Substitutions at the P17 face of Haloferax glutaredoxin

The face of the target considered here poses a mixed chemical problem. Apolar and aromatic side chains (L13, P17, F18, P40, M41) lie among basic ones (R21, R24, R45, K54), with E20 as an acidic neighbor. A binder has to cover the greasy part without burying unpaired charge, and also use the exposed backbone of the loops. The target is a glutaredoxin, a small redox protein whose CPFC motif contains C16, P17 and F18.

Target, Haloferax glutaredoxin: MADEQPAITLYRLQACPFCERVVRTLDEQGLAYQSRFVEPMHSDRNVVKRVSGKRSVPAIVDDNTGVTMSESANIVDYLEHTYGEGA

The binder is an antibody Fv with a heavy chain (HC) and a light chain (LC), numbered sequentially along each chain. Starting sequence: VH: EVQLVESGAEVKKPGSSVKVSCMASGGLSKNSGISWVRQAPGQGLEWMGGILGFDGTTNYAQKFQGRVTITADASTSTVYMELSSLRSEDTAVYYCARIVFRDDDYYYSSTMDVWGQGTTVTVSS VL: QSALTQPASLSGSPGQSITISCSGSSSDIGNYDSVSWYQQHPGKAPKLIIYDVSKRPSGVSDRLSGSKSGTTASLTISGLQAEDEADYYCSSITKKEWVVFGGGTKLTVL

Modelled complex:
């Protein structure tokens, strides 16, 4: 009952095609996640900068594994290797 | 070098649909896609929508949501734009353009760096 | 729905400098740091001349420069020439759409 929040957090924007690649992977693998929408203005993205070291999106935090990472291709590879078939 | 070649001019009646093709010779990178922009006679540019690569990730301008469908065929490096329920005000030149996305520590941008020649679509009774 | 506002027309004389403004709103548009500029001659497809506010693609003259202050971007053309007579459009990404264009500026060289 406690801790019903998903262990995976995705920092993103709505009109972000790279973010959509990560969303597709999460959905295809049936992974629960929560979205945190960053400020559109790049210079105002202080939360994702503190979390990932970069203002870019997408970025994920996976509390299951302790992994934090940026770049959609890296994130997709990580999710597939960690949660995909054969994981 | 990427070149974009569009299909030929079309004359259509109100209420019908048009499907314009855009072949991307030289292919597309993982950070690029095809965008569709129209321009009515004497008017400015209007972005209609786009597709990232050939994988079906799309985004549509609110004005065209529900009337425009953008699809791709990776085997032919071709993107299609279909506009339905045509009216006379849809008479325009329709451009495809390669759109390149960047999101890093300094920039978040979309840029249309290569353009097709344009396809004239005329809607008249 | 264009949230990027440009003057409809501007004119200048050969050899002068001219600046075209592009102003955005603070809520959905104009909040991104990046703006692109396109030049369009009559009967031709648009051509990218400035991206990421101030960068020039290969082959674009250094007489064209871009800048941004707050939610306003500017395209400056120095040493105006007859071939600079064209329509100019700014564009940006927004929260919901990959691209929005300004209304365009018709530049006349007199």
């Amino acid at each position: 009952m406690a801790d019903e929040q998903p262990a995976i957090t995705l920092y993103r924007l709505q009109a972000c095609p790279f973010c959509e690649r990560v969303v597709r992977t999460l959905d295809e693998q049936g992974l629960a996640y929560q979205s945190r929408f960053v400020e559109p203005m790049h210079s105002d993205r202080n939360v994702v900068k503190r979390v990932s070291g970069k203002r870019s999106v997408p970025a994920i935090v996976d509390d299951n594994t302790g992994v934090t990472m940026s770049e959609s291709a890296n994130i997709v590879d990580y999710l597939e290797h960690t949660y995909g078939e054969g994981a | 070098e990427v070149q974009l070649v569009e299909s030929g001019a079309e004359v259509k009646k109100p209420g019908s649909s048009v499907k314009v093709s855009c072949m991307a010779s030289g292919g597309l990178s993982k950070n690029s896609g095809i965008s569709w922009v129209r321009q009515a006679p004497g008017q400015g540019l209007e972005w209609m929508g786009g597709i990232l690569g050939f994988d079906g990730t799309t985004n549509y301008a609110q004005k065209f949501q529900g009337r425009v469908t953008i699809t791709a065929d990776a085997s032919t490096s071709t993107v299609y734009m279909e506009l339905s329920s045509l009216r006379s005000e849809d008479t325009a030149v329709y451009y495809c353009a390669r759109i390149v996305f960047r999101d890093d520590d300094y920039y978040y941008s979309s840029t249309m760096d290569v353009w097709g020649q344009g396809t004239t679509v005329t809607v008249s009774s | 729905q264009s949230a990027l506002t440009q003057p409809a027309s501007l004119s200048g004389s050969p050899g002068q400098s001219i600046t075209i403004s592009c102003s955005g709103s603070s809520s959905d548009i104009g909040n991104y740091d990046s703006v692109s500029w396109y030049q369009q001659h009559p009967g031709k497809a648009p051509k990218l001349i400035i991206y990421d506010v101030s960068k020039r693609p290969s082959g674009v003259s250094d007489r064209l420069s871009g800048s941004k202050s707050g939610t306003t971007a500017s395209l400056t053309i120095s040493g105006l020439q007859a071939e600079d007579e064209a329509d100019y459009y700014c564009s940006s990404i927004t929260k919901k759409e990959w691209v929005v264009f300004g209304g365009g500026t018709k530049l006349t060289v007199l």

Every structure and every binding effect on this page is calculated; none is measured. Each mutant is compared with the parent sequence, the best one so far.

The first mutant combines HC G56W with LC N31A. In the starting sequence, G56 in CDR-H2 has only marginal contact with target R24, while N31 in CDR-L1 pairs backbone to backbone with M41. The mutant is predicted to bind worse, and the parent sequence stays. The new residues are not placed confidently, so their contacts cannot be read. Tryptophan's bulk in place of glycine may crowd the loop, but the two substitutions are not separated.

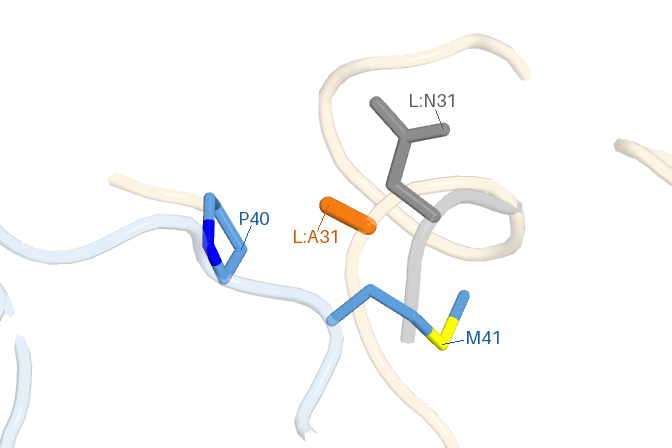
LC N31A near target residues P40 and M41, with the old side chain gray, the new one orange and the target blue. Dashes in these pictures mark polar contacts in a single prediction; the description keeps to bonds found in a majority of the models.

The next mutant carries HC L52R, Y106H and Y108F with LC I93S. L52 packs against P17. Y106 sits at the edge of H42, and I93 at the edge of A15. Y108 covers L13, and its side chain hydrogen-bonds to the backbone of A15. The calculation disfavors this set, so the parent sequence is unchanged. No reliable new contacts are available. One plausible problem is L52R, which brings positive charge to a surface already rich in arginine.

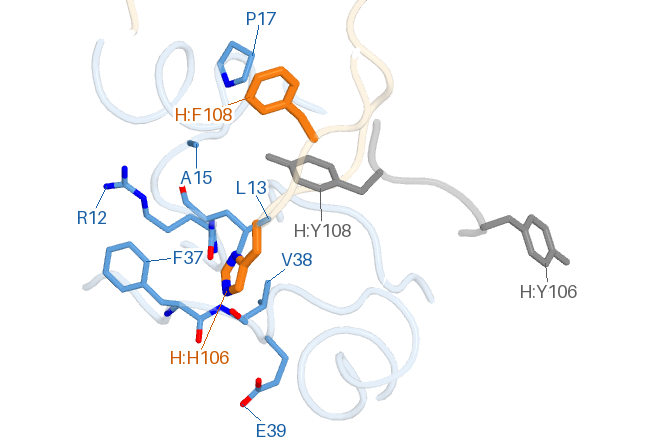
HC Y108F and Y106H laid onto the earlier design's pose, with target residues including L13, A15 and P17.

Another mutant has four HC substitutions: L52Q, F101Y, D103Y and Y108Q. L52 and F101 both lie against P17, and F101 also reaches F18. D103 forms a salt bridge with R45, touches S56 and hydrogen-bonds to the backbone of V57. Y108 has the L13 and A15 contacts described above. This mutant is predicted to bind worse and is not kept. Its interface is unresolved, but D103Y removes the negative charge that faces R45, a likely cost.

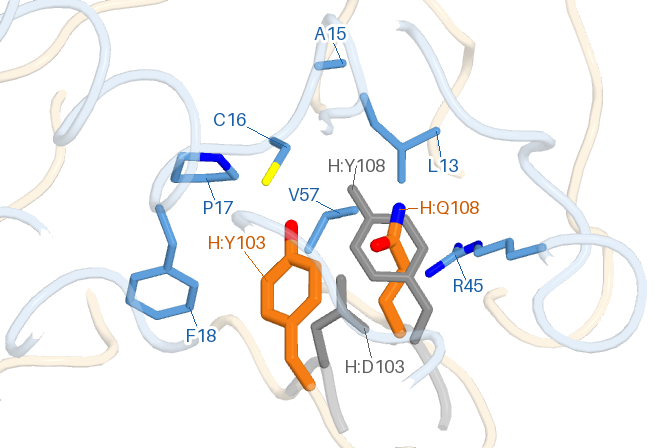
HC D103Y and Y108Q near target residues L13, P17, F18, R45 and V57.

HC F101M, Y106L and Y108H are then combined with LC D33Y. F101 covers P17 and F18, Y106 grazes H42, Y108 contacts L13 and A15, and D33 in CDR-L1 rests on M41. The calculation disfavors the mutant, leaving the parent sequence in place. The model gives no dependable view of the new side chains. Histidine at 108 is smaller and more polar than tyrosine, so it may cover L13 less well.

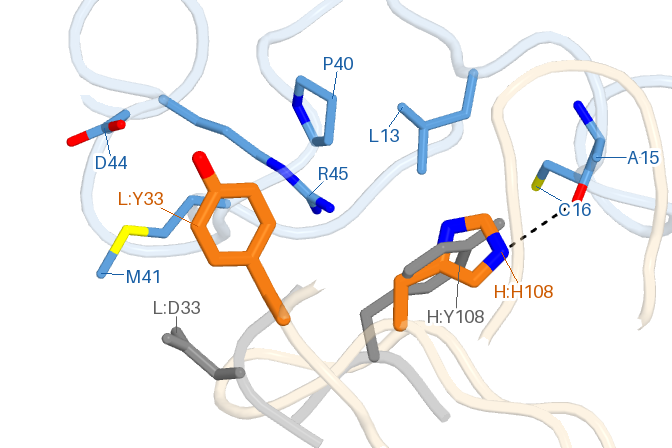
HC Y108H and LC D33Y near target residues L13, A15, P40, M41 and R45.

The following mutant pairs HC T57I with LC I93R. T57 in CDR-H2 contacts P17 and E20 and hydrogen-bonds to R24; I93 in CDR-L3 is only marginally near A15. The mutant is strongly favored by the calculation and becomes the parent sequence. I57 now lies against P17, E20, R21 and R24, while the R93 side chain hydrogen-bonds to the backbone of Q14 and A15. LC W98 also gains a bond to the A15 backbone, although HC D103 leaves S56, HC Y108 leaves L13 and LC K95 loses its backbone pairing with A15. Greater apolar cover from I57 probably helps, but R93 arrives with it and the credit cannot be divided.

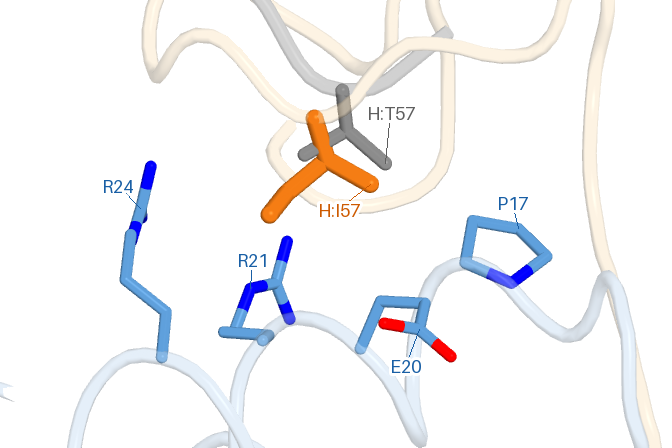
HC T57I beside target residues P17, E20, R21 and R24.

Now HC I57R, D103Q and Y106G are tested with LC N31G. I57 has the four contacts just described. D103 hydrogen-bonds to H42 and the V57 backbone and bridges to R45. Y106 is marginal at H42, and N31 touches P40 while pairing with the M41 backbone. The mutant is predicted to bind much worse and is dropped. No trustworthy contacts emerge for the replacements. An arginine at 57 would face R21 and R24, so repulsion between like charges is a reasonable suspect.

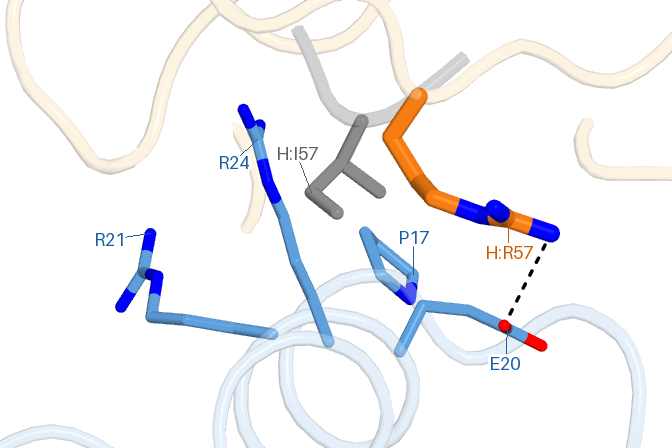
HC I57R beside target residues P17, E20, R21 and R24.

A further mutant brings together HC K30S and Y106E with LC Y32F and K95I. The backbone of K30 bonds to R21, Y106 is at the margin of H42, Y32 lies on P40, and K95 rests on Q14. This combination is predicted to bind better and becomes the parent sequence. S30 keeps the backbone bond, E106 remains marginal and F32 still covers P40. I95 moves onto P40, a sensible match of apolar groups. HC D103 and Y108 regain S56 and L13, while LC R93 gives up its bond to Q14. The contribution of each substitution is unknown.

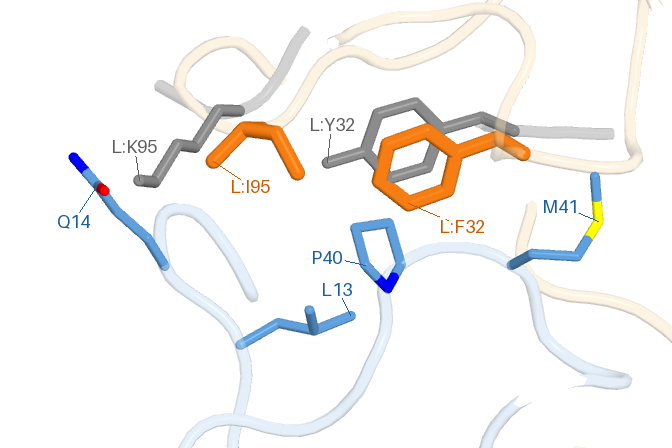
LC K95I and Y32F near target residues L13, Q14, P40 and M41.

HC N31H and D103N are next joined to LC F32Y and D33T. HC N31 touches F18, D103 makes its R45, S56 and V57 contacts, F32 covers P40, and D33 rests on M41. The calculation disfavors the mutant, and the parent sequence holds. H31 stays on F18. N103 keeps the V57 backbone bond but loses R45 and S56; Y32 has only a slight touch on P40, T33 has no lasting contact, and I95 leaves P40. Asparagine is neutral, which explains the missing salt bridge, though not necessarily the whole result.

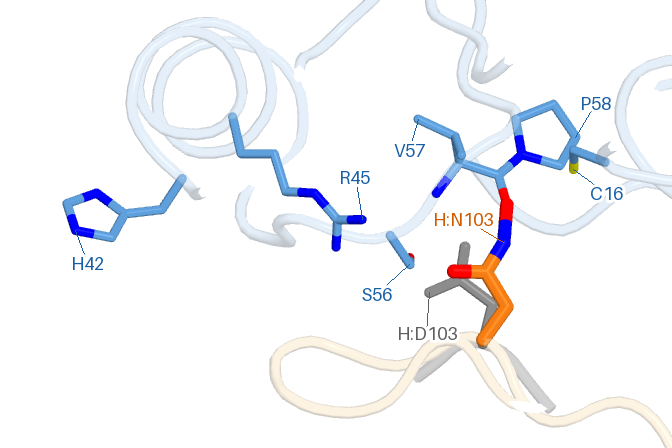
HC D103N near target residues H42, R45, S56 and V57.

One mutant places HC L52F alongside LC N31A, R93L and K96N. L52 covers P17 and F18; N31 touches P40 and pairs with the M41 backbone; R93 bonds to the A15 backbone; K96 is marginal at Q14 and A15. It is predicted to bind worse, so nothing is carried forward. F52 keeps its contacts and adds R21, A31 retains both of its own, and N96 is still marginal. HC D103 reaches F18 and Y108 reaches C16, but L93 has no stable partner. Leucine's side chain cannot hydrogen-bond, a possible reason that the gains elsewhere do not suffice.

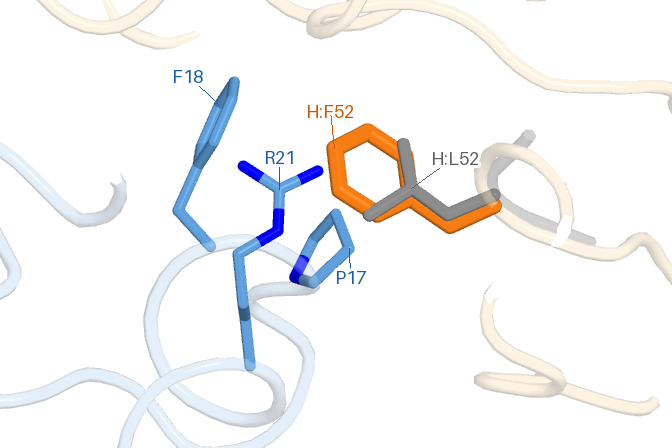
HC L52F beside target residues P17, F18 and R21.

HC Y108V and LC R93M form a smaller set. Y108 spans L13, H42 and R45, and R93 holds the A15 backbone. The pair is disfavored by the calculation, and the parent sequence remains. V108 touches only H42. M93 packs against A15 without the side-chain hydrogen bond, I95 gains a backbone pairing with A15, and HC L52 loses F18. Valine is probably too small to replace the tyrosine's reach.

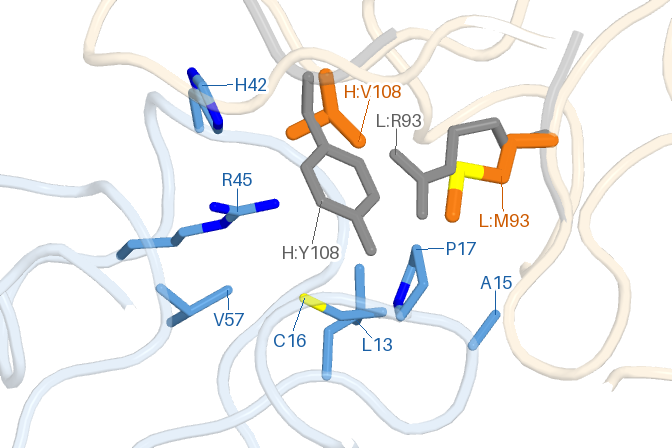
HC Y108V and LC R93M near target residues L13, A15, H42 and R45.

HC D103N returns, this time with HC Y107R and LC N31S and F32Y. D103 contacts R45, S56 and the V57 backbone; Y107 is marginal at H42; N31 and F32 both touch P40, with N31 also paired to M41. Again the mutant is predicted to bind worse and is set aside. N103 keeps the V57 bond and meets F18, but the R45 bridge is gone, a plausible cost of losing the charge. R107, S31 and Y32 largely preserve the earlier contacts. HC E106 gains a backbone bond to H42, Y108 trades L13 for P17, and LC R93 regains Q14.

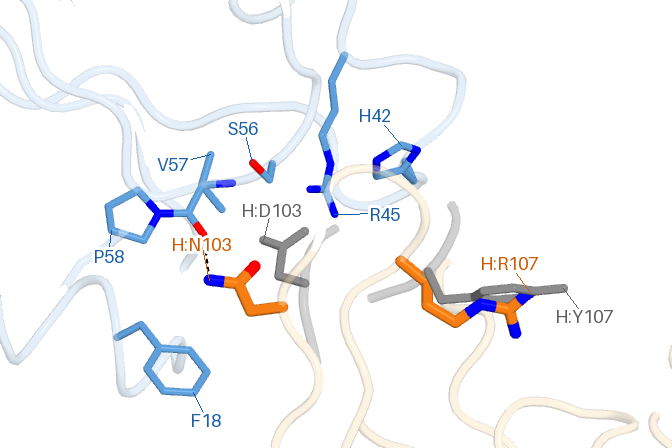
HC D103N and Y107R near target residues F18, H42, R45 and V57.

Four LC substitutions come together in N31A, F32Y, R93G and E97T. N31 and F32 have the contacts just given, R93 bonds to the A15 backbone, and E97 is marginal at A15. The calculation disfavors them as a set, and the parent sequence does not change. A31 keeps the M41 backbone pairing but not P40, Y32 shifts from P40 to L13, and T97 is still marginal. G93 has no side chain with which to hold A15, a likely weakness.

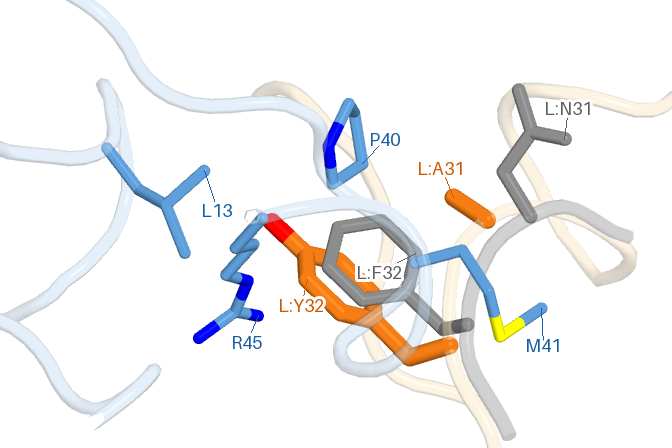
LC N31A and F32Y near target residues L13, P40, M41 and R45.

HC S30Y and D103I make up another mutant. S30 offers a backbone bond to R21, and D103 has its R45, S56 and V57 contacts. The mutant is predicted to bind worse and is rejected. Y30 actually gains a good deal: F18, R21 and A73, plus side-chain bonds to S72 and the A73 backbone. I103, however, touches only F18 and cannot pair with R45, which may matter more. HC L52 adds R21 and Y108 adds C16, while HC D104 loses H42, HC D105 loses the R55 backbone and LC R93 loses A15.

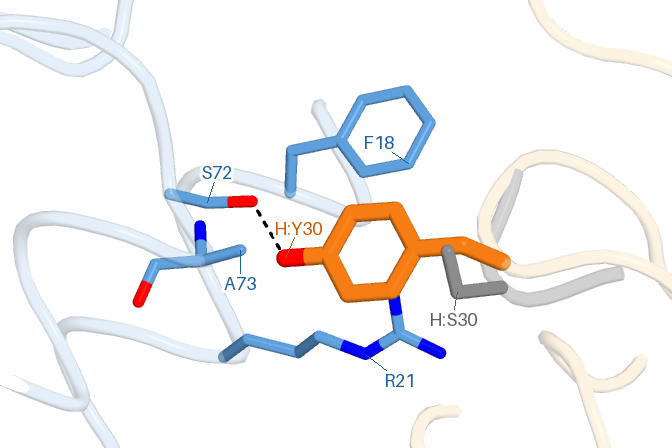
HC S30Y near target residues F18, R21, S72 and A73.

HC Y107R is now combined with LC N31A, E97T and V99I. Y107 is marginal at H42, N31 touches P40 and pairs with M41, E97 is marginal at A15, and V99 has no steady contact with the target. The calculation favors this mutant, which becomes the parent sequence. R107 and T97 stay marginal, I99 remains without contact, and A31 keeps only the backbone pairing. HC E106 gains a backbone bond to H42, and LC F32 reaches L13. HC D103 moves to F18, giving up R45 and S56, and HC S30 loses R21. These contacts do not clearly explain the improvement.

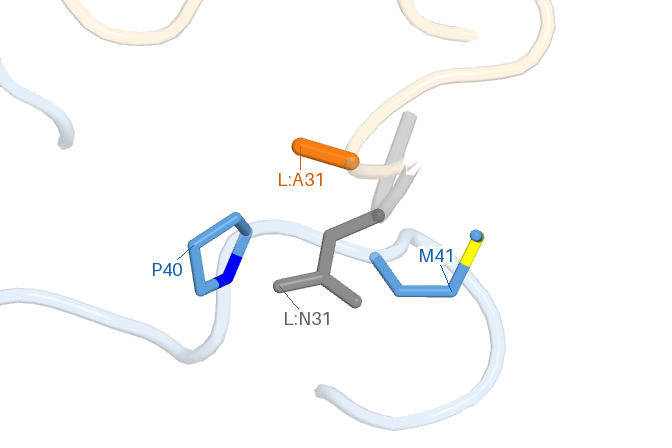
LC N31A near target residues P40 and M41.

HC G56A and R107K are tried with LC G30N and F32Y. G56 is marginal at R24, R107 at H42 and G30 at M41, while F32 covers L13 and P40. The mutant is predicted to bind far worse, so the parent sequence is retained. A56 and N30 stay marginal, K107 has no steady contact, and Y32 keeps both of its partners. HC S30, HC Y108 and LC R93 gain R21, H42 and the A15 backbone. Yet HC D55 loses its salt bridge to R24, I57 leaves R24, and E106 loses H42. The lost charge pairing at R24 is a plausible contributor.

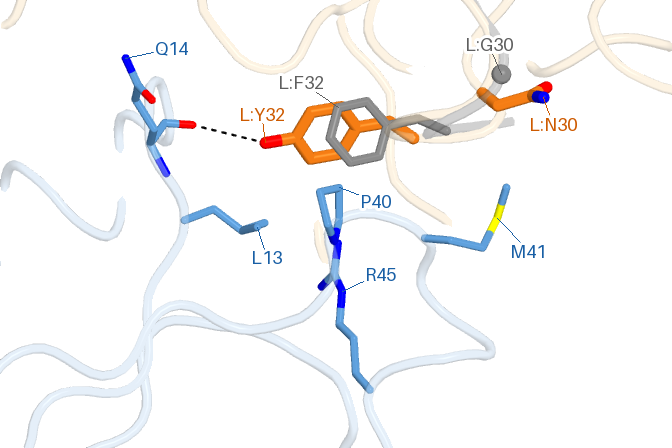
LC F32Y and G30N near target residues L13, P40, M41 and R45.

The best design is therefore the mutant with HC Y107R and LC N31A, E97T and V99I, built on the earlier favored substitutions. It is predicted to bind far better than the starting sequence. Best sequence: VH: EVQLVESGAEVKKPGSSVKVSCMASGGLSSNSGISWVRQAPGQGLEWMGGILGFDGITNYAQKFQGRVTITADASTSTVYMELSSLRSEDTAVYYCARIVFRDDDERYSSTMDVWGQGTTVTVSS VL: QSALTQPASLSGSPGQSITISCSGSSSDIGAFDSVSWYQQHPGKAPKLIIYDVSKRPSGVSDRLSGSKSGTTASLTISGLQAEDEADYYCSSRTIKTWIVFGGGTKLTVL

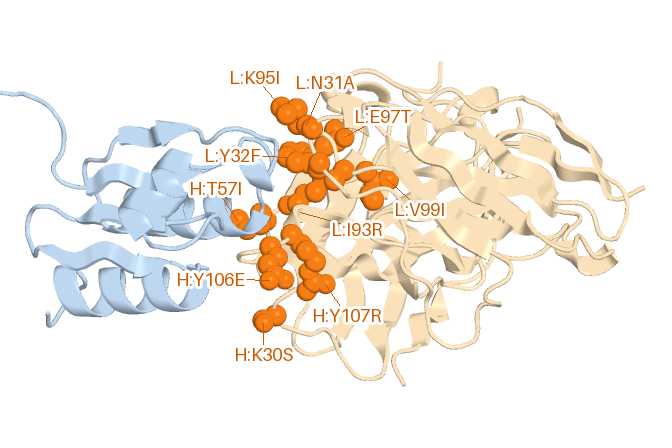
The whole final complex, with the target pale blue, the binder pale orange and the side chains that differ from the start shown as orange spheres.

The predictions favor a binder that covers P17 and F18 with apolar HC side chains. L52 and F101 do this, and every mutant that replaces either is disfavored, though always alongside other substitutions. HC 57 suits isoleucine; arginine there appears in a much worse mutant and should be avoided next to R21 and R24. HC D55 answers those arginines with negative charge. HC G56 is best left alone, since both mutants that change it fare worse.

At HC 108, a large aromatic with a hydroxyl looks safest: phenylalanine, glutamine, histidine and valine all occur in disfavored sets. Aspartate at HC 103 is likewise worth keeping, but its role is uncertain, because the best design lacks the R45 bridge. HC D104 and D105, never varied, hold H42, K54 and the R55 backbone.

On the LC, phenylalanine at 32 and isoleucine at 95 suit L13 and P40, while W98 serves P17 and A15. Returning position 32 to tyrosine occurs only in disfavored mutants, never alone. Position 31 appears to matter mainly for its backbone pairing with M41, as alanine is tolerated in the best design. Arginine at 93 is favored over the leucine, methionine and glycine sets, although its A15 bond comes and goes. More contacts alone are no guarantee, as HC S30Y with D103I shows.